Interviewer: How does the starting design, an antibody Fv, sit on its target, a head decoration protein?

Target: MRQSSTQIIDSQVNILKYNQYFLPVNLKVAKTAATLNSNGVLQAGTIVDSTGKAVNDGTAFGIVYEDVDFNNSTGTENAAVLIFGFIDASKLPVAPSDTAKAALNMIKFL

Starting design: VH: QVQLVQSGAEVKKPGASVKVSCKASGYTFTSYLYHWVRQAPGQGLEWMGRILPKYNYQLYAPRLQDRVTMTRDTSTSTVYMELSSLRSEDTAVYYCARDEGEFFKFEGGMAYWGQGTTVTVSS VL: DVVMTQSPLSLPVTLGQPASISCKSSQSIDEEYLPLGLNWFQQRPGQSPRRLIYKASNRASGVPDRFSGSGSGTDFTLKISRVEAEDVGVYYCMQDYASPITFGQGTRLEIK

The predicted pose of the binder on its target:
């Protein structure tokens, strides 16, 4: 799978401390499961469970790497979700709890 | 013993594509980063990108990302680099290289290199 | 992009004499959690590159001890204590700290 990026979003915050060492995976996210902001977007930096629901507890699966636009979606979208990397915690929209950090055991929060 | 054996030389016309293979042997293939690096005649080294076969995860050099595709075949322990819309300036020797350690060990450094594949783009 | 600048670009050396090659990065490539990502390669005429040094100062397996690396931050040096005829070739520094990975422009070592 190529690193997928269909659009450069200039307003996206880069949450990575190191752009050479990270691993995103594709997560198929149902529109009905996703936690969307007021713009219909699953926001980059959101901690999610394996369904794409925003969480901040021991069910954390990964961190959304790029905004996912659901406005024209009729079902599911592919989300790039970080499972490994070095994250600037100060740039996340919601500060990670200790239980979420423990569940994200391949992510280092700096 | 780590060995990286590349496919043979290619001659292509402008606008065509080329696909170079790099077969790994002597070890477990999937957990290492494999890089592609090219060298135009008389020039230095240019990094093109890398692939992690286990997750089918690629990272491309920004200058080449619209034209380069890296794939793998885990059953044959082979990584591939395909470059499309070839131009005369793509004439080069193309190398594959593997990092020292597995991806999560931070032991990079392109420790092992293939023999190189000459690609000539001429009208 | 992190620009890697080597000097000199051409290095004629008398056999048995020392040689020194400088590599300077356009930004620091040291970090606590990512060990120094500065590497040195040798490319003999007609051959693939061969890694000599990793993490700025560690010799790769099979590399003679006359090769040594040093430096930190933005300034790095490769030294050959006594140049031998087999050392003829082009030497490259490389950083793998930041994407894209970048090489120095190369230093051609020749015996005069």
């Amino acid at each position: 799978m190529r690193q997928s990026s269909t659009q450069i979003i200039d307003s996206q915050v880069n949450i990575l401390k190191y752009n050479q060492y990270f691993l995103p995976v594709n997560l198929k996210v149902a529109k009905t499961a996703a936690t969307l902001n007021s713009n219909g977007v699953l926001q980059a930096g959101t901690i999610v469970d394996s369904t794409g629901k925003a969480v901040n507890d021991g069910t954390a699966f990964g961190i959304v790497y790029e905004d996912v636009d659901f406005n024209n979606s009729t079902g599911t979208e592919n989300a790039a979700v970080l499972i490994f990397g070095f994250i600037d915690a100060s740039k996340l929209p919601v500060a990670p709890s200790d239980t979420a950090k423990a569940a994200l055991n391949m992510i280092k929060f700096l | 013993q780590v060995q990286l054996v590349q496919s043979g030389a290619e001659v292509k016309k402008p606008g065509a594509s080329v696909k170079v293979s790099c077969k790994a042997s002597g070890y477990t293939f999937t957990s290492y980063l494999y890089h592609w690096v090219r060298q135009a005649p008389g020039q230095g080294l240019e990094w093109m990108g890398r692939i992690l076969p286990k997750y089918n995860y690629q990272l491309y050099a920004p200058r080449l990302q619209d034209r380069v595709t890296m794939t793998r075949d885990t059953s044959t322990s082979t990584v591939y680099m395909e470059l499309s819309s070839l131009r005369s300036e793509d004439t080069a020797v193309y190398y594959c290289a593997r990092d020292e350690g597995e991806f999560f060990k931070f032991e990079g450094g392109m420790a092992y290199w293939g023999q190189g594949t000459t690609v000539t783009v001429s009208s | 992009d992190v620009v890697m600048t080597q000097s000199p670009l051409s290095l004629p050396v008398t056999l048995g004499q020392p040689a020194s090659i400088s590599c300077k990065s356009s930004q620091s490539i040291d970090e606590e959690y990512l060990p120094l990502g500065l590497n040195w390669f040798q490319q003999r005429p007609g051959q693939s590159p061969r890694r000599l040094i990793y993490k700025a100062s560690n010799r790769a397996s099979g590399v003679p001890d006359r090769f040594s690396g040093s430096g930190s931050g933005t300034d790095f040096t490769l030294k050959i204590s006594r140049v031998e005829a087999e050392d003829v070739g082009v030497y490259y520094c490389m950083q793998d700290y930041a994407s894209p990975i970048t090489f120095g422009q190369g230093t051609r070592l020749e015996i005069k």

Designer: Every structure and binding outcome here is computed, not measured. Numbering runs sequentially along each chain, and antibody residues are labelled heavy or light. The light chain covers the target's loop at Y18 to Y21 and reaches its strand residues F86, K108 and L110. Heavy CDR-H2 meets target Q20 and F22 to P24, while CDR-H3 gathers phenylalanines around target F84.

Interviewer: Light L34 lies against target Y18, Y21 and F86. Does light L34M improve binding, or is it a liability?

Designer: Neither; it's predicted to be neutral, so the start remains the running best. Methionine keeps those neighbours, though the pose shifts and the backbone hydrogen bond from light D96 to target Y21 disappears. Either hydrophobic side chain seems to suit this aromatic patch.

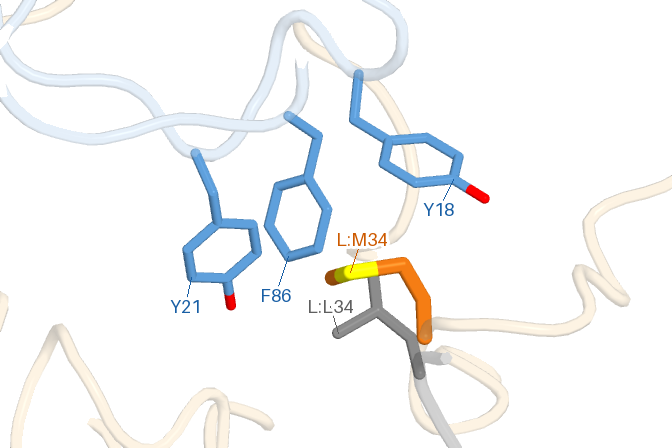
Light L34M beside target Y18, Y21 and F86, with the old side chain gray, the new one orange and target residues blue. Throughout, dashed lines are the polar contacts of just the one model drawn; a bond that most other predictions lack is treated as absent in the text.

Interviewer: Heavy Y55 touches target L23, and light D96 has that backbone bond to target Y21. Heavy Y55M/light D96W: good idea or bad?

Designer: Bad idea; predicted binding drops. No reliable pose emerges, so contacts can't explain it, and neither substitution can be singled out.

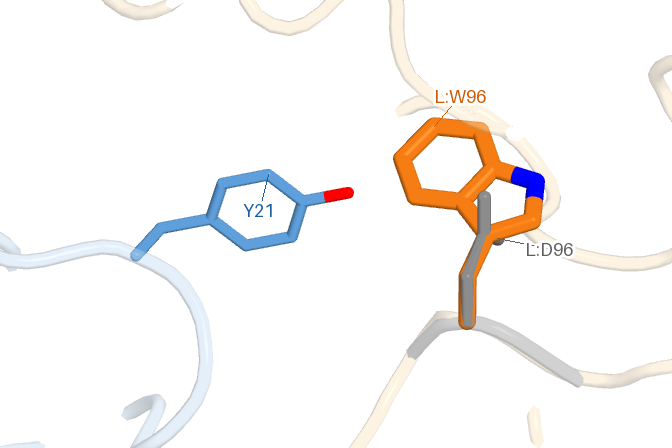
Light D96W near target Y21, with the variant overlaid on the earlier pose.

Interviewer: Heavy Y57 rests on target F22, L23 and P24, hydrogen-bonding to the F22 backbone. What is the expected affinity change for heavy Y57F?

Designer: A large predicted increase, making this the running best. The ring keeps its neighbours without the hydrogen bond. In a shifted pose, heavy L59 reaches target F22, while heavy F104 leaves target L23 and light D96 loses its bond to target Y21. Perhaps burying the hydroxyl costs more than its bond repays.

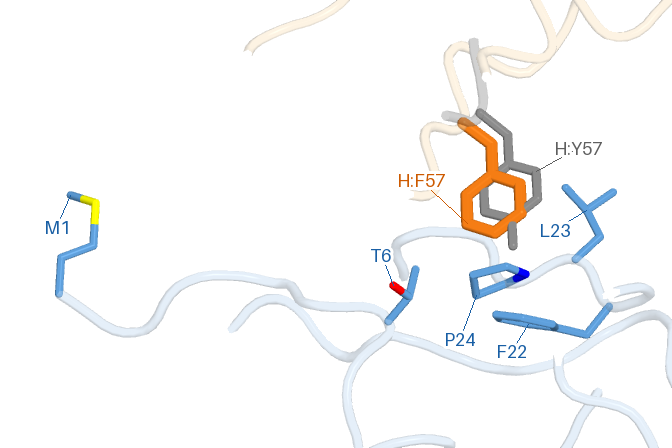
Heavy Y57F with target M1, T6, F22, L23 and P24.

Interviewer: Heavy F57 now covers target F22 to P24, and light I101 touches target Q20. Is heavy F57W/light I101N a gain or a loss?

Designer: Seemingly a large loss, with no dependable pose predicted. Tryptophan may be too bulky, or asparagine too polar, but this round can't separate them.

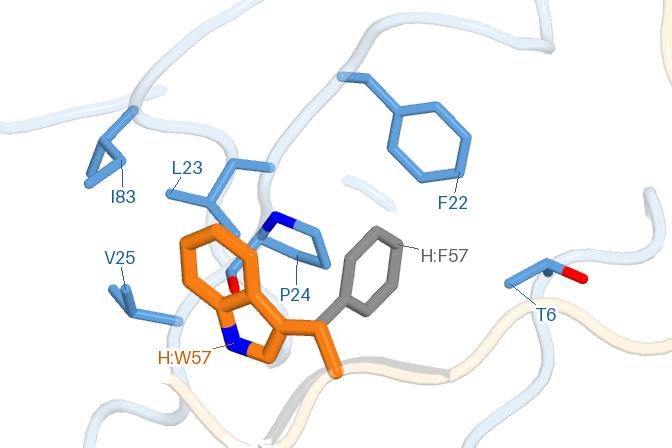
Heavy F57W overlaid on the earlier pose, near target F22, L23, P24, V25 and I83.

Interviewer: Back to light L34, among target Y18, Y21 and F86. Does light L34S help or hurt?

Designer: It's a serious liability in the prediction, and the antibody's placement becomes uncertain. Since methionine is tolerated, serine is probably too small and polar for those rings.

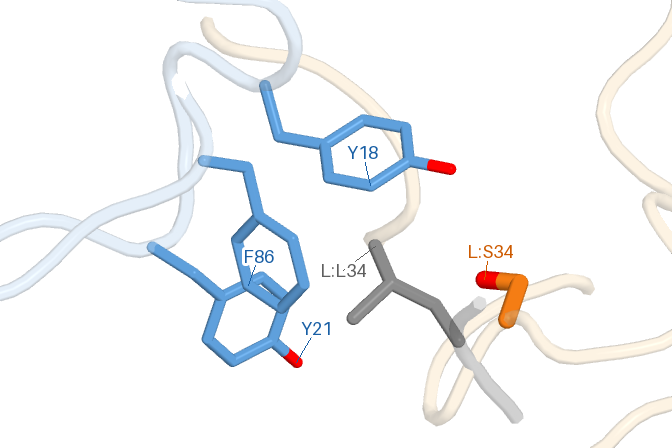
Light L34S overlaid on the earlier pose, with target Y18, Y21 and F86.

Interviewer: Heavy R50 lies against target Q20, hydrogen-bonding to its backbone and side chain. Heavy R50N: good idea or bad?

Designer: Bad idea; modelled binding drops. Asparagine makes no consistent contact, probably for lack of reach. The pose moves: heavy F57 and L59 leave target F22, and light Y33 leaves target K108. New contacts with target Y21, L23 and I83 apparently don't compensate.

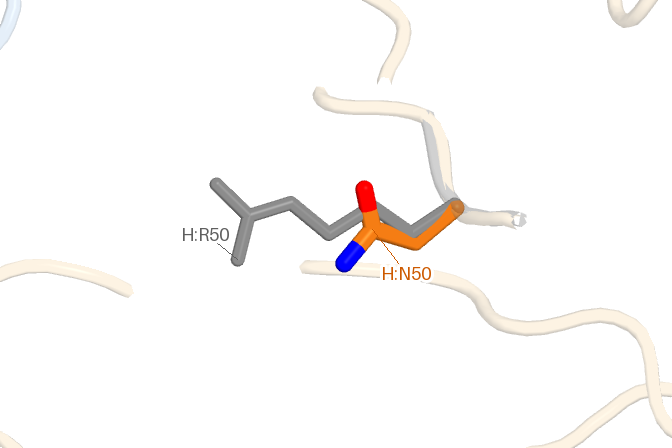
Heavy R50N, with the old binder overlaid on the new pose and no target residue near enough to draw.

Interviewer: In the running best, heavy F57 covers target F22, L23 and P24. What change do you expect from heavy F57L?

Designer: A large decrease in predicted affinity, without a trustworthy pose. Hydrophobicity alone seems insufficient; the site probably needs a flat ring.

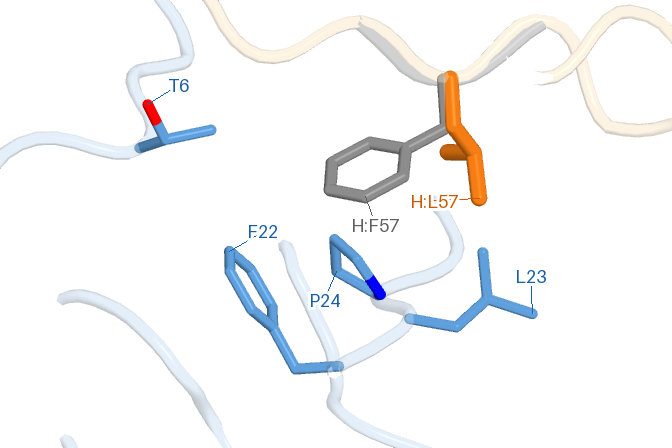
Heavy F57L overlaid on the earlier pose, with target T6, F22, L23 and P24.

Interviewer: Light S99 makes a backbone hydrogen bond to target N19. Is light S99Q a gain or a loss?

Designer: Seemingly a loss in predicted binding. Glutamine keeps the bond and leans on target N19, but light I101 loses target Q20. The extra bulk may disturb the neighbouring fit.

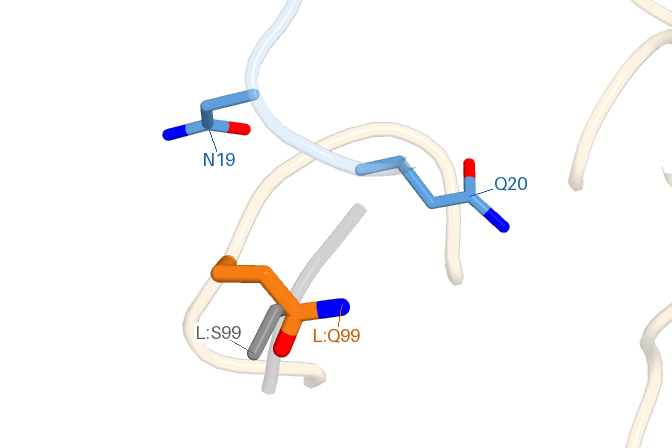
Light S99Q beside target N19 and Q20.

Interviewer: Heavy R50 holds target Q20, and light E31 touches target Y18. Does heavy R50K/light E31D improve binding, or is it a liability?

Designer: It improves computed binding, and both substitutions join heavy Y57F in the running best. Lysine keeps the hydrogen bonds to target Q20, and aspartate adds one to target Y18. Heavy L59 gains target Q20, heavy F103 gains target L23, and light D96 regains its bond to target Y21. The shorter side chains may fit the loop better while preserving charge, though neither earns the credit alone.

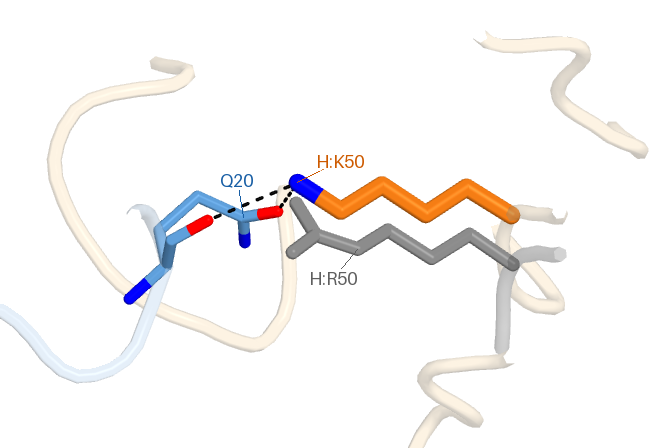
Heavy R50K beside target Q20.

Interviewer: Heavy Y55 now spans target L23 and V25. Heavy Y55V: good idea or bad?

Designer: Bad idea; predicted binding falls. Valine retains target L23 but seems too short to reach V25.

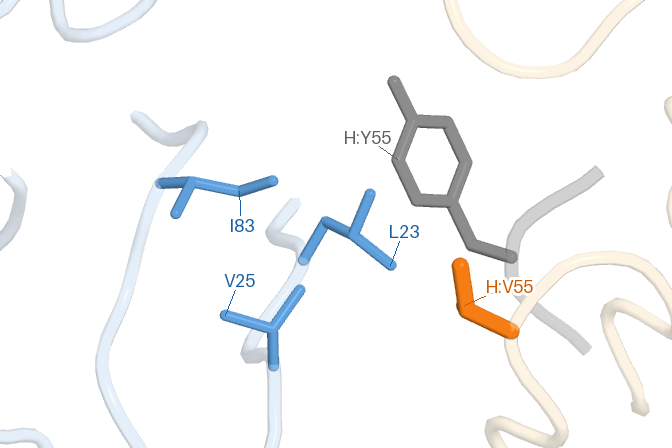
Heavy Y55V with target L23, V25 and I83.

Interviewer: Heavy K50 bonds to the backbone and side chain of target Q20. What is the expected change for heavy K50N?

Designer: A steep predicted decrease, with no settled pose. Asparagine falls short of both arginine and lysine, suggesting that length, positive charge or both matter.

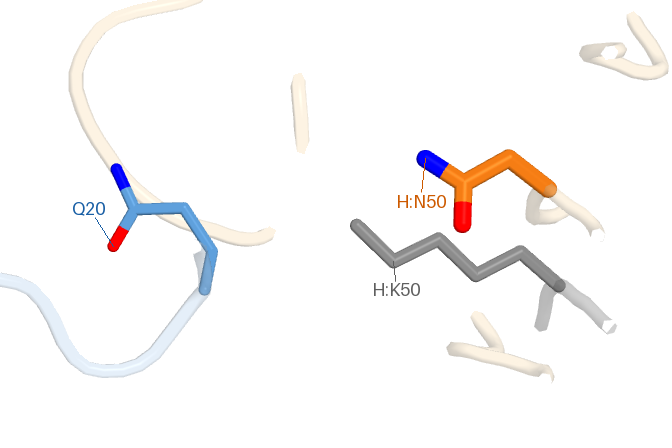
Heavy K50N with target Q20.

Interviewer: Returning to heavy Y55, on target L23 and V25, is heavy Y55A a gain or a loss?

Designer: Seemingly a large loss in modelled binding. Alanine touches only target L23. It fares worse than valine, probably because it covers even less of this hydrophobic strand.

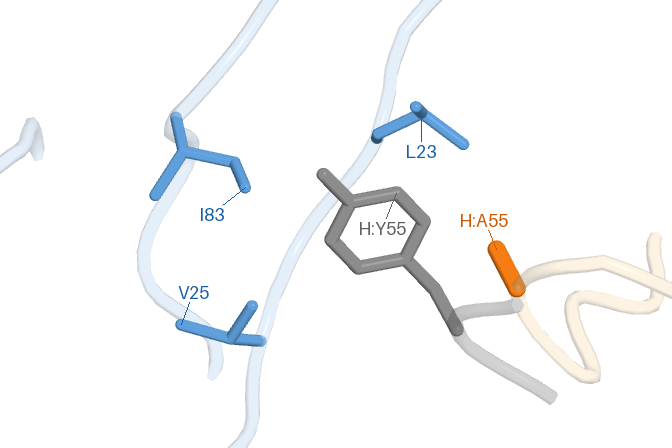
Heavy Y55A with target L23, V25 and I83.

Interviewer: Heavy F103 contacts target L23 and F84. Light S99 touches target N19 and Q20, with its backbone bond to N19. Does heavy F103M/light S99F help or hurt?

Designer: It's a major predicted liability. Methionine only grazes target L23 and loses F84. Light F99 keeps serine's contacts, and light D96 adds a backbone bond to target Q20, but light Y33 leaves target Y18 and F86. Either the lost ring or the added bulk could be responsible.

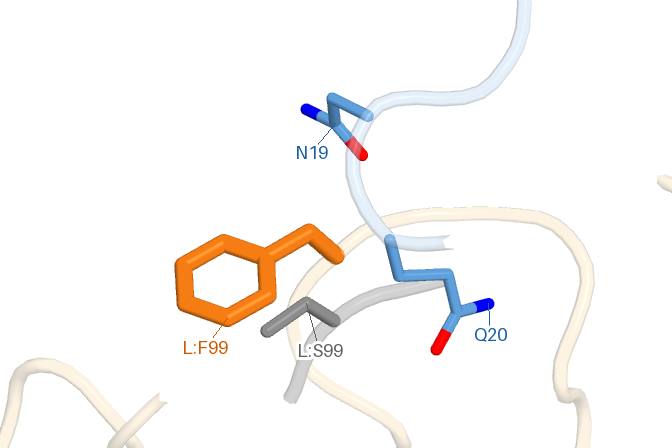
Light S99F beside target N19 and Q20.

Interviewer: Light I101 sits against target Q20. Light I101P: good idea or bad?

Designer: Bad idea; computed binding drops. Proline still touches target Q20, and light D96 gains a hydrogen bond to target Y21. However, target Q20 loses its side-chain bond to heavy K50 and its contact with heavy L59, so proline may distort its surroundings.

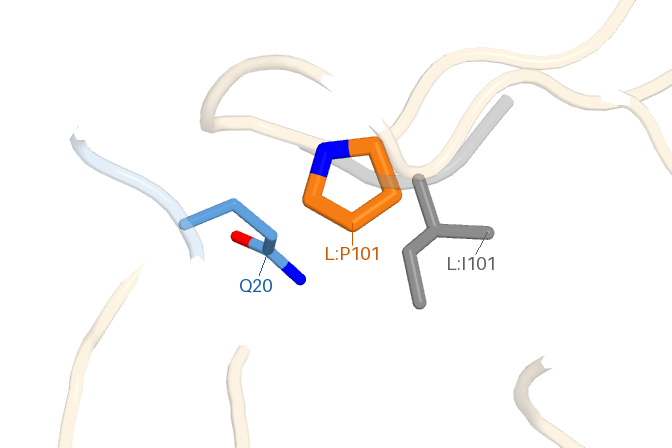
Light I101P beside target Q20.

Interviewer: Heavy L59 touches target Q20 and F22. What affinity change is expected for heavy L59K?

Designer: None to speak of is predicted, so leucine stays. Lysine loses target Q20 but keeps F22, where its hydrocarbon stem may stand in for leucine.

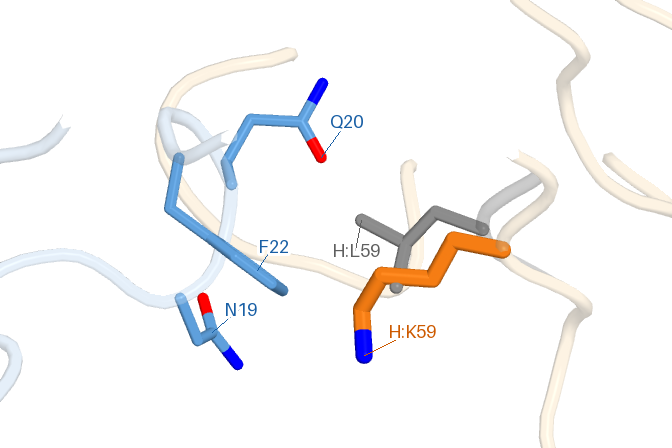
Heavy L59K with target N19, Q20 and F22.

Interviewer: Light G37 has no consistent contact with the target. Is light G37M a gain or a loss, in your view?

Designer: Seemingly a gain in predicted binding, and it joins the running best. Methionine reaches target Y21, plausibly filling space that glycine leaves empty. Heavy Y55 also gains target I83, while light L34 loses target F86.

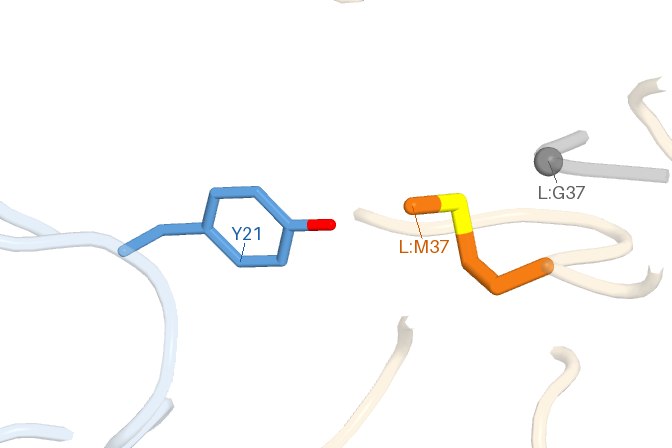
Light G37M beside target Y21.

Interviewer: Which design ranks highest overall?

Designer: The one carrying heavy R50K/Y57F and light E31D/G37M. It is predicted to bind far better than the start, with a confidently modelled interface.

Its sequence: VH: QVQLVQSGAEVKKPGASVKVSCKASGYTFTSYLYHWVRQAPGQGLEWMGKILPKYNFQLYAPRLQDRVTMTRDTSTSTVYMELSSLRSEDTAVYYCARDEGEFFKFEGGMAYWGQGTTVTVSS VL: DVVMTQSPLSLPVTLGQPASISCKSSQSIDDEYLPLMLNWFQQRPGQSPRRLIYKASNRASGVPDRFSGSGSGTDFTLKISRVEAEDVGVYYCMQDYASPITFGQGTRLEIK

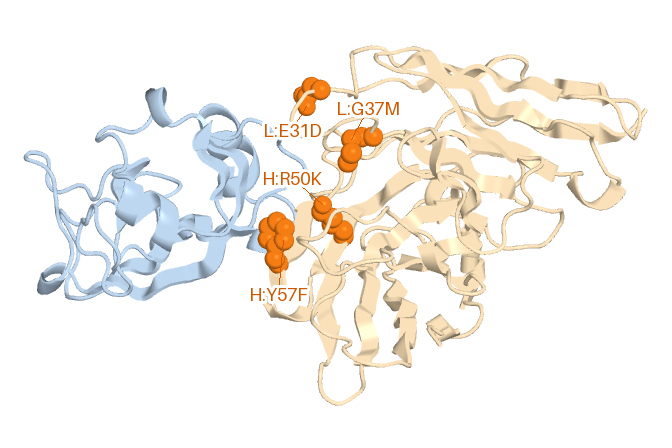
The final complex, with the target pale blue, the binder pale orange and side chains that differ from the start as orange spheres.

Interviewer: What does this target want from a binder?

Designer: The predictions favor aromatic cover for its hydrophobic surface: phenylalanine at heavy 57 over target F22 to P24, tyrosine at heavy 55 over target L23, V25 and I83, and heavy F103, F104 and F106 around target F84. Near target Y21, they favor sizeable hydrophobic side chains at light 34 and 37.

Target Q20 suits a long, positive hydrogen-bond donor at heavy 50, with light I101 alongside. Lysine at heavy 50, paired with light D31 bonding to target Y18, is the best-ranked combination tried. Heavy 59 accepts leucine or lysine.

The predictions argue against short side chains at heavy 50 or 55, removing the ring or restoring the hydroxyl at heavy 57, serine at light 34, bulk at light 99, and proline at light 101.